User: How can a binder grip a surface where exposed hydrophobic side chains lie among acidic ones? My target is a barstar (barnase inhibitor) domain-containing protein from Bacteroidaceae.

Target sequence: MIMDDFKIDIFEQETGNSFPLFYTLNKKETCNLYNHFCDKMNIKELHVSSFELFQRKGVPLNDFNALNEEFKFMNLLSFLKVNCDFIFINWDNFQTIDKMCTQDFSNYFYDIWFPSSDDILLFSFYMDFIIMIRHDGVIYYIK

Starting minibinder, 70 residues: MKEELDAMFENVENLSEEEAEALLDELVDFILSDPSLSEEEQREKAAKYRFYYLRRYKALVYVKKRRARR

Advisor: It has to cover the nonpolar patch while accommodating the charges around it. The binder's third helix lies across target Phe6, Ile10, Phe114 and Pro115, which are bordered by target Asp4, Asp5, Glu14 and Asp111. All structures here, and all verdicts on whether an edit helps or hurts, are computed rather than measured.

User: Call the running best binder the template. How does it fare with Lys2→Asn, Arg56→Lys, Lys58→Arg and Tyr62→Lys?

Advisor: Lys2, in the first helix, grazes target Asp5. In the third, Arg56 rests on target Phe6, Lys58 meets target Ser116 and Ser117, and Tyr62 covers target Phe114 and Pro115 while hydrogen-bonding to the target's Tyr110 backbone. Predicted binding is greatly reduced. No reliable pose emerges, so contacts cannot identify the cause.

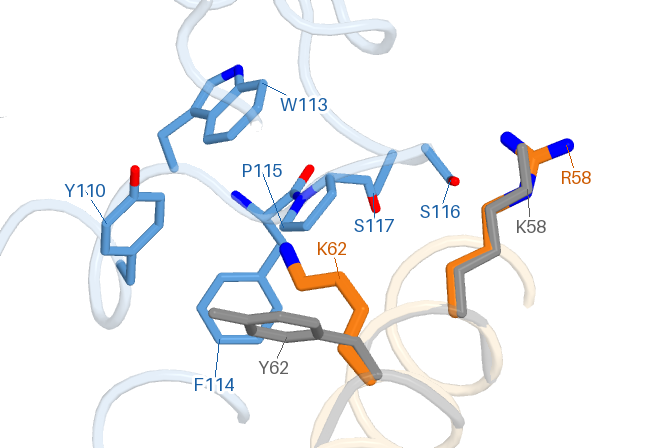
Tyr62→Lys and Lys58→Arg are overlaid on the template's pose near target Tyr110 and Phe114 to Ser117, with old side chains gray, new ones orange and target residues blue. Each close-up shows one of several predicted models, with close polar atoms joined by dashes; the text follows the consensus of the predictions, so the two can differ.

User: What about Lys48→Tyr with Arg56→Lys?

Advisor: Lys48, in the third helix, has no steady partner, while Arg56 touches target Phe6. The pair is predicted to strengthen binding and becomes the template. Lys56 keeps the old contact, and Tyr48 reaches target Met1, plausibly burying more nonpolar surface. Binder Arg55 also gains a backbone hydrogen bond to target Ser117.

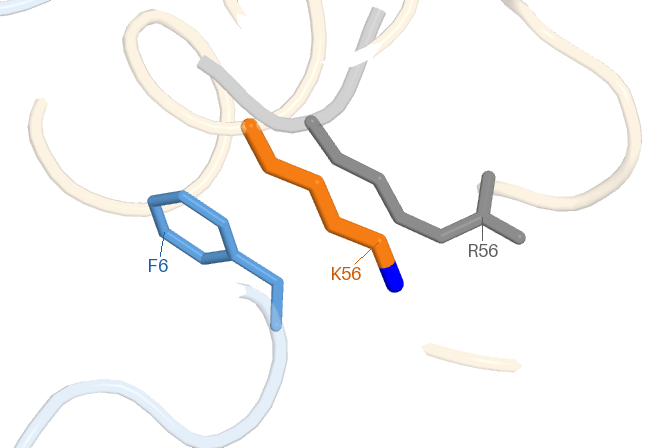
Arg56→Lys is shown beside target Phe6.

User: And Tyr48→Gln, Tyr52→Trp, Lys56→Ala and Leu60→Asn?

Advisor: Tyr48 touches target Met1, Tyr52 target Asp4 and Phe6, Lys56 that same phenylalanine, and Leu60 target Ile10. The variant is far inferior by the score and cannot be placed confidently. Stripping nonpolar contacts could explain this, but no single edit can be blamed.

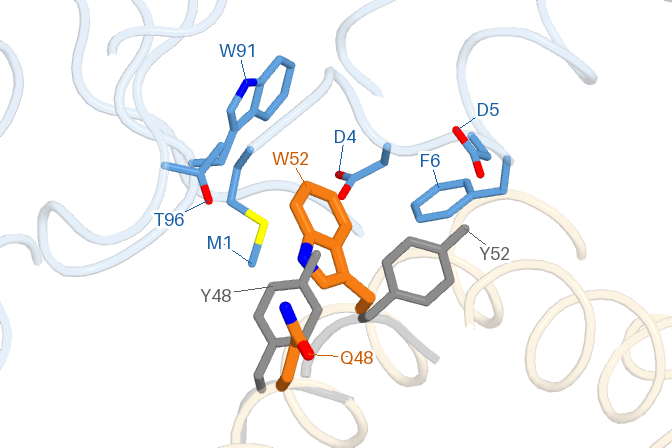
Tyr52→Trp and Tyr48→Gln are overlaid on the template's pose near target Met1, Asp4, Asp5 and Phe6.

User: What do Tyr52→Val and Tyr62→Ile do?

Advisor: The first ring lies against target Asp4 and Phe6, the second against target Phe114 and Pro115. Predicted binding is essentially unchanged, and the template stays. Val52 still touches target Phe6 and Ile62 keeps its predecessor's partners, suggesting that neither position needs an aromatic ring. Binder Arg66 loses its salt bridges, while binder Arg55 gains one to target Asp118.

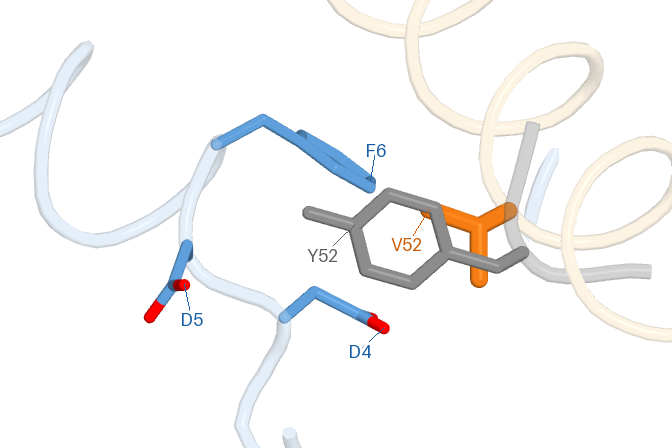
Tyr52→Val is shown with target Asp4, Asp5 and Phe6.

User: What happens with Lys56→Arg alone?

Advisor: Lys56 leans on target Phe6. Restoring arginine leaves predicted binding about the same, with the same contact. Either long side chain seems to serve, which points to Tyr48 as the likely source of the earlier gain. The template keeps Lys56.

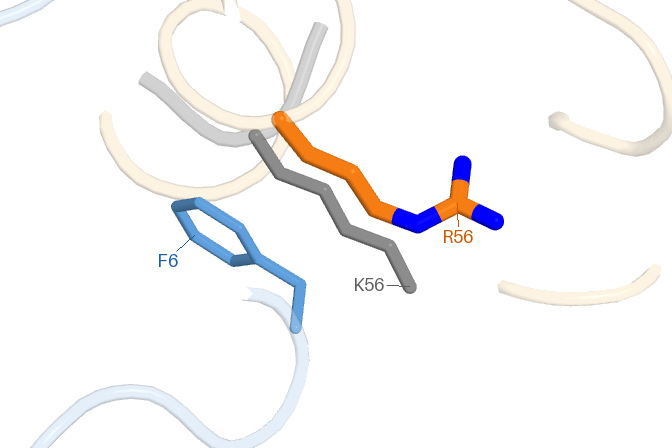
Lys56→Arg appears next to target Phe6.

User: And Arg55→Lys?

Advisor: Arg55 forms a salt bridge with target Asp4, lies against target Phe6 and makes a backbone hydrogen bond to target Ser117. The variant is about level by the score and is not carried forward. Lysine preserves these contacts, presumably because it too offers a positive charge on a long hydrocarbon stem.

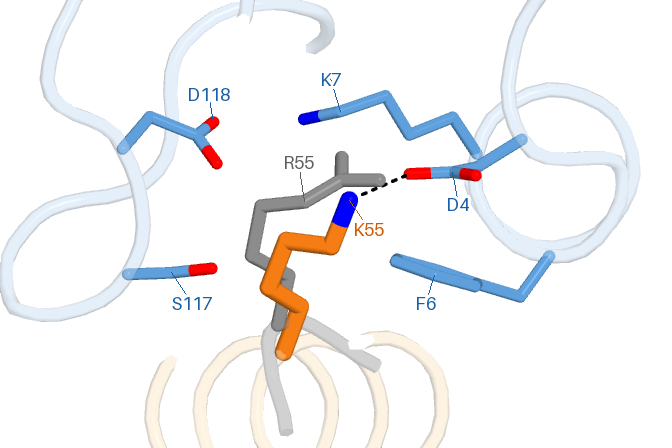
Arg55→Lys is drawn among target Asp4, Phe6 and Ser117.

User: How about Tyr62→Phe with Arg67→Tyr?

Advisor: Tyr62 covers target Phe114 and Pro115, and Arg67, near the helix's end, pairs with target Glu14. These edits are predicted to weaken binding. Phe62 keeps the packing and adds target Tyr110, whereas Tyr67 touches target Glu14 without a salt bridge. The lost charge pair is a likely cause, though this trial does not isolate it.

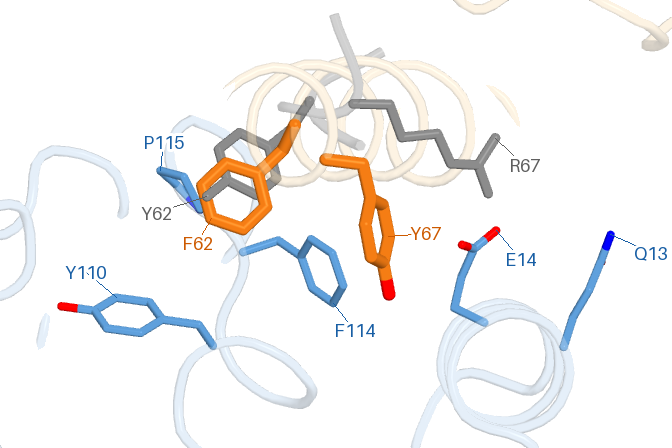
Tyr62→Phe and Arg67→Tyr are shown with target Glu14, Tyr110, Phe114 and Pro115.

User: What follows from Val63→Lys and Arg66→His?

Advisor: Val63 sits against target Glu14. Arg66 forms salt bridges with target Glu14 and Asp111 and hydrogen-bonds to the target's Tyr110 backbone. Predicted binding is reduced, and the pose shifts. Lys63 reaches target Ile10 and Phe114 and pairs with target Asp111, but His66 holds nothing steadily. Histidine, shorter and mostly neutral, probably cannot do arginine's job.

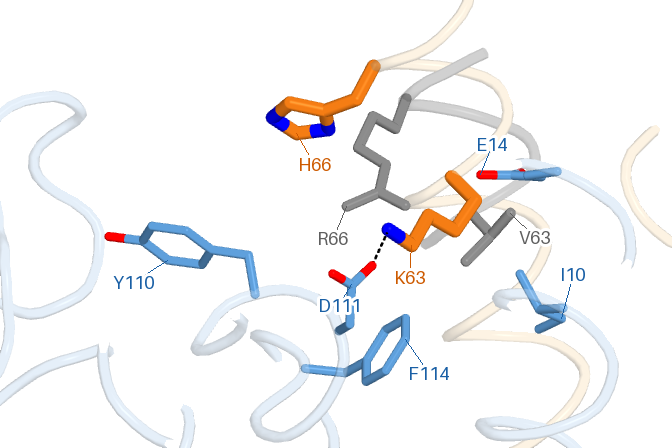
Val63→Lys and Arg66→His appear with target Ile10, Glu14, Tyr110, Asp111 and Phe114.

User: And Val63→Met with Arg67→Val?

Advisor: Both old residues meet target Glu14, valine by packing and arginine by a salt bridge. This design is inferior by the score. Met63 spreads over target Ile10, Glu14 and Phe114, but Val67 only brushes the glutamate. Again, added packing apparently fails to make up for losing Arg67.

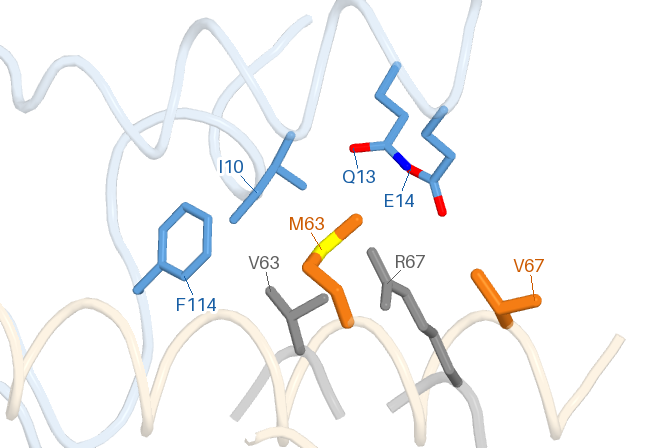
Val63→Met and Arg67→Val are drawn with target Ile10, Glu14 and Phe114.

User: What about Lys2→Arg, Tyr48→Val, Leu60→Asn and Arg67→Glu?

Advisor: In the template, Lys2 and Arg67 pair with target Asp5 and Glu14, while Tyr48 and Leu60 touch target Met1 and Ile10. The set is predicted to weaken binding severely and yields no trustworthy pose. A polar asparagine facing isoleucine and an acid facing another acid are both plausible liabilities, but their effects cannot be separated.

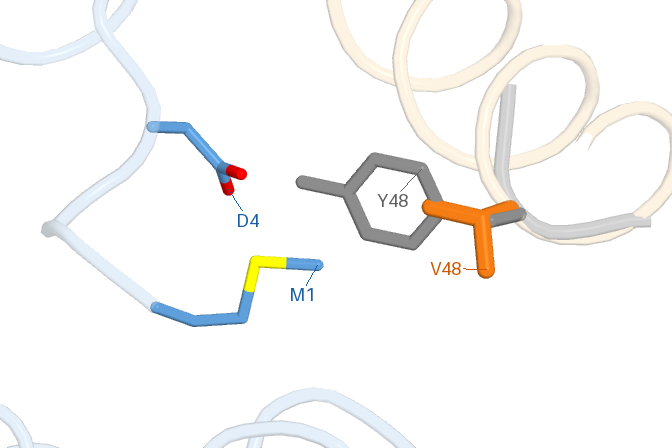
Tyr48→Val is overlaid on the template's pose beside target Met1 and Asp4.

User: How does the trial of Arg55→Gln and Arg70→Asn go?

Advisor: Arg55 engages target Asp4, Phe6 and Ser117, while the terminal Arg70 hardly reaches target Glu14. Predicted binding is reduced. Gln55 hydrogen-bonds to target Ser117 but gives up the salt bridge and packing, and Asn70 has no stable partner. Since lysine is tolerated at 55, losing a long, positive side chain there is the likelier cause.

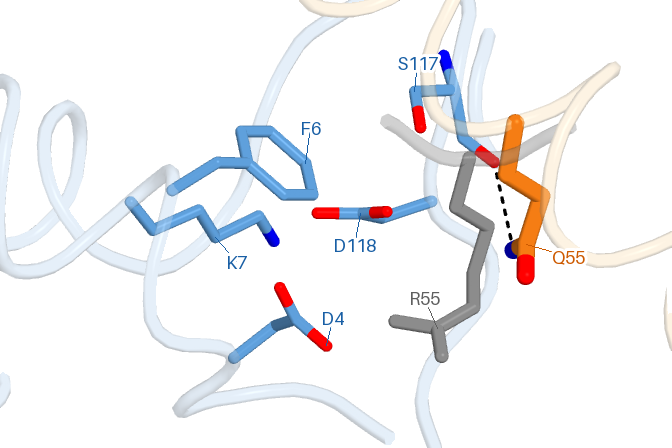
Arg55→Gln is shown among target Asp4, Phe6 and Ser117.

User: And Lys58→Ser with Val63→His?

Advisor: Lys58 lies along target Ser116 and Ser117, and Val63 against target Glu14. By the score, the result is far inferior. Ser58 loses hold of the target loop, probably because it is too short. His63 touches target Ile10 and Glu14, while binder Arg66 loses its bridge to that glutamate, so either edit may contribute.

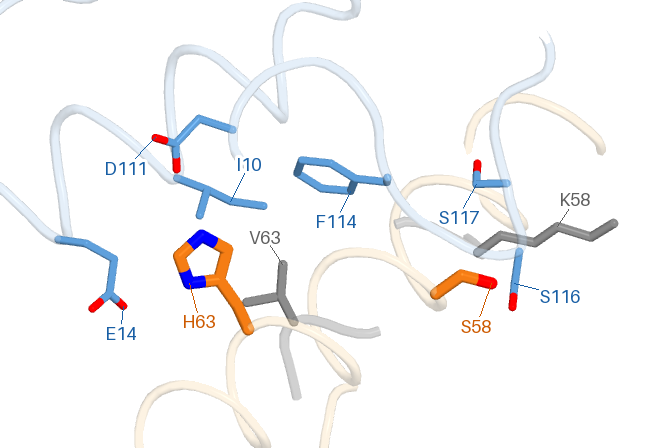
Val63→His and Lys58→Ser appear with target Ile10, Glu14, Ser116 and Ser117.

User: What does Tyr62→Glu do?

Advisor: Tyr62 rests on target Phe114 and Pro115. Predicted binding is improved, and Glu62 joins the template. It keeps both partners, while binder Lys58 gains a hydrogen bond to the target's Ser116 backbone, and binder Val63 and Arg66 gain packing against target Ile10 and Tyr110, respectively. Some contacts lapse, including Arg66's bridge to target Glu14. Glutamate sits a helical turn from both Lys58 and Arg66 and may help position them, though that is an inference.

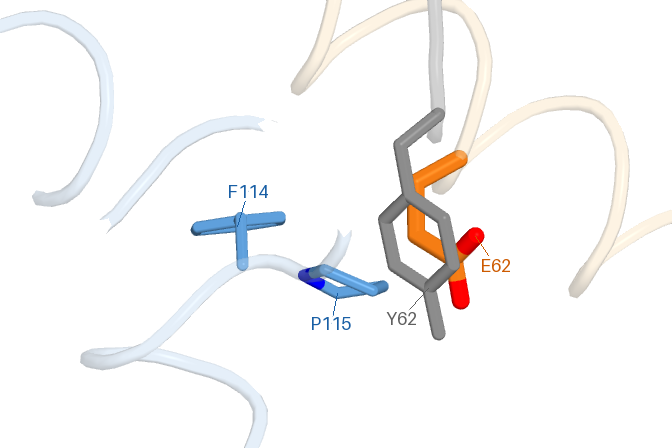
Tyr62→Glu is shown against target Phe114 and Pro115.

User: What about Glu62→Tyr with Arg66→His?

Advisor: Glu62 touches target Phe114 and Pro115, and Arg66 lies against target Tyr110 and bonds to its backbone. The pair is predicted to weaken binding sharply. Tyr62 keeps the packing, but His66 again finds no steady partner. The drop probably combines undoing the previous gain with losing arginine's reach.

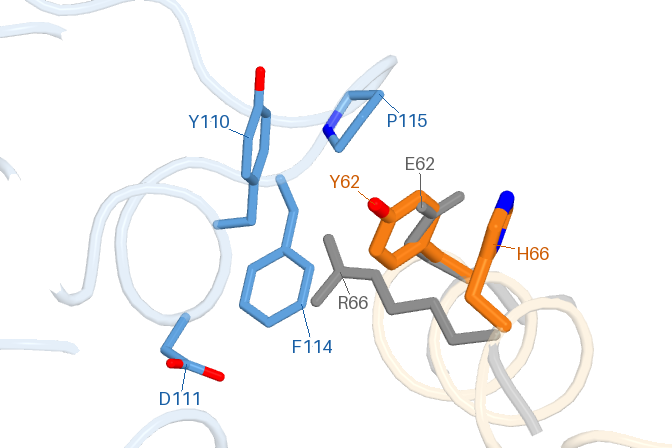
Glu62→Tyr and Arg66→His are drawn with target Tyr110, Asp111, Phe114 and Pro115.

User: And Glu21→Tyr?

Advisor: Glu21, in the binder's second helix, makes no lasting target contact. Predicted binding is practically unchanged, so the template stays. Tyr21 makes none either, which fits a position outside the interface.

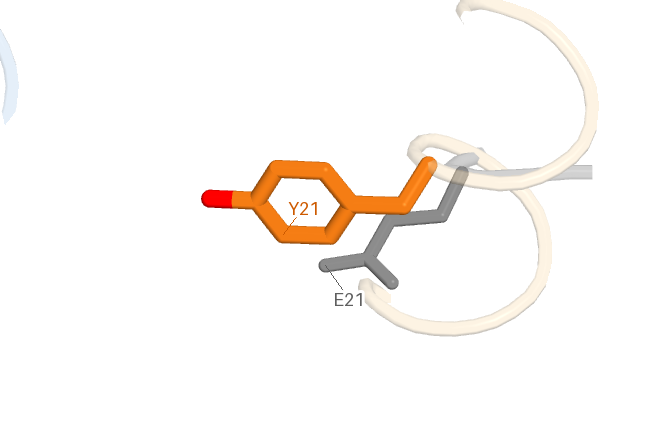
Glu21→Tyr is shown with no target residue near enough to draw.

User: How about Asn11→Gly, Ala20→Val, Glu21→Tyr and Arg50→Tyr?

Advisor: Asn11 is in a binder loop, Ala20 and Glu21 in the second helix, and Arg50 in the third, none steadily touching the target. The combination is superior by the score and becomes the template. The new residues also lack steady target contacts, so the interface does not explain the gain. An effect on the binder's own fold is possible, but no edit can take individual credit.

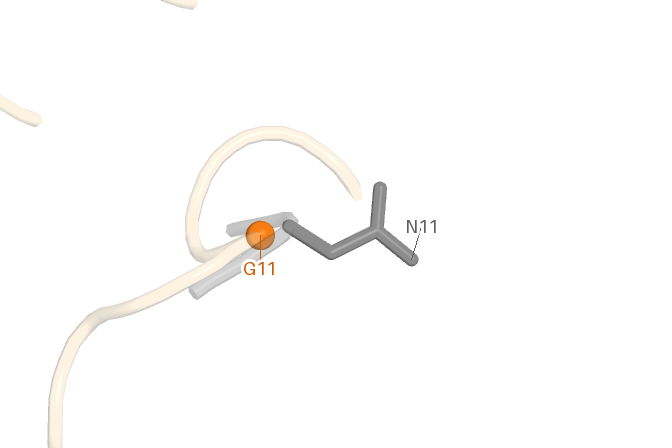
Asn11→Gly is shown with no target residue close enough to include.

User: Which design is best overall, and what does this target want?

Advisor: That latest template is best, with predicted binding greatly improved over the start. It carries Asn11→Gly, Ala20→Val, Glu21→Tyr, Lys48→Tyr, Arg50→Tyr, Arg56→Lys and Tyr62→Glu, and its interface is modelled with confidence.

Final sequence: MKEELDAMFEGVENLSEEEVYALLDELVDFILSDPSLSEEEQREKAAYYYFYYLRKYKALVEVKKRRARR

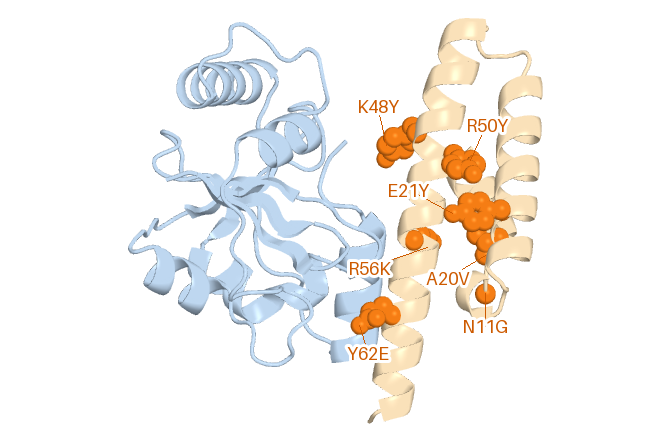
The whole final complex shows the target in pale blue and the binder in pale orange, with side chains that differ from the start as orange spheres.

The predictions favor a helix that covers the nonpolar patch, with binder Tyr52, Arg55, Lys56 and Ala59 around target Phe6, and binder Leu60 and Val63 on target Ile10. Position 62 should touch target Phe114 and Pro115 but needs no ring, and glutamate does better there than tyrosine. Valine appears tolerable at 52. Tyrosine seems useful at 48, although its contact with target Met1 is not retained in the final model.

Around that patch, they favor long, positive binder side chains: Lys2 for target Asp5, arginine or lysine at 55 for target Asp4, Arg67 for target Glu14, and Lys58 and Arg66 for the target backbone at Ser116 and Tyr110. They disfavor designs with shorter or uncharged residues at 55, 58, 66 or 67, asparagine at 60, or bulkier residues at 63, though each of those warnings comes from edits made in combination.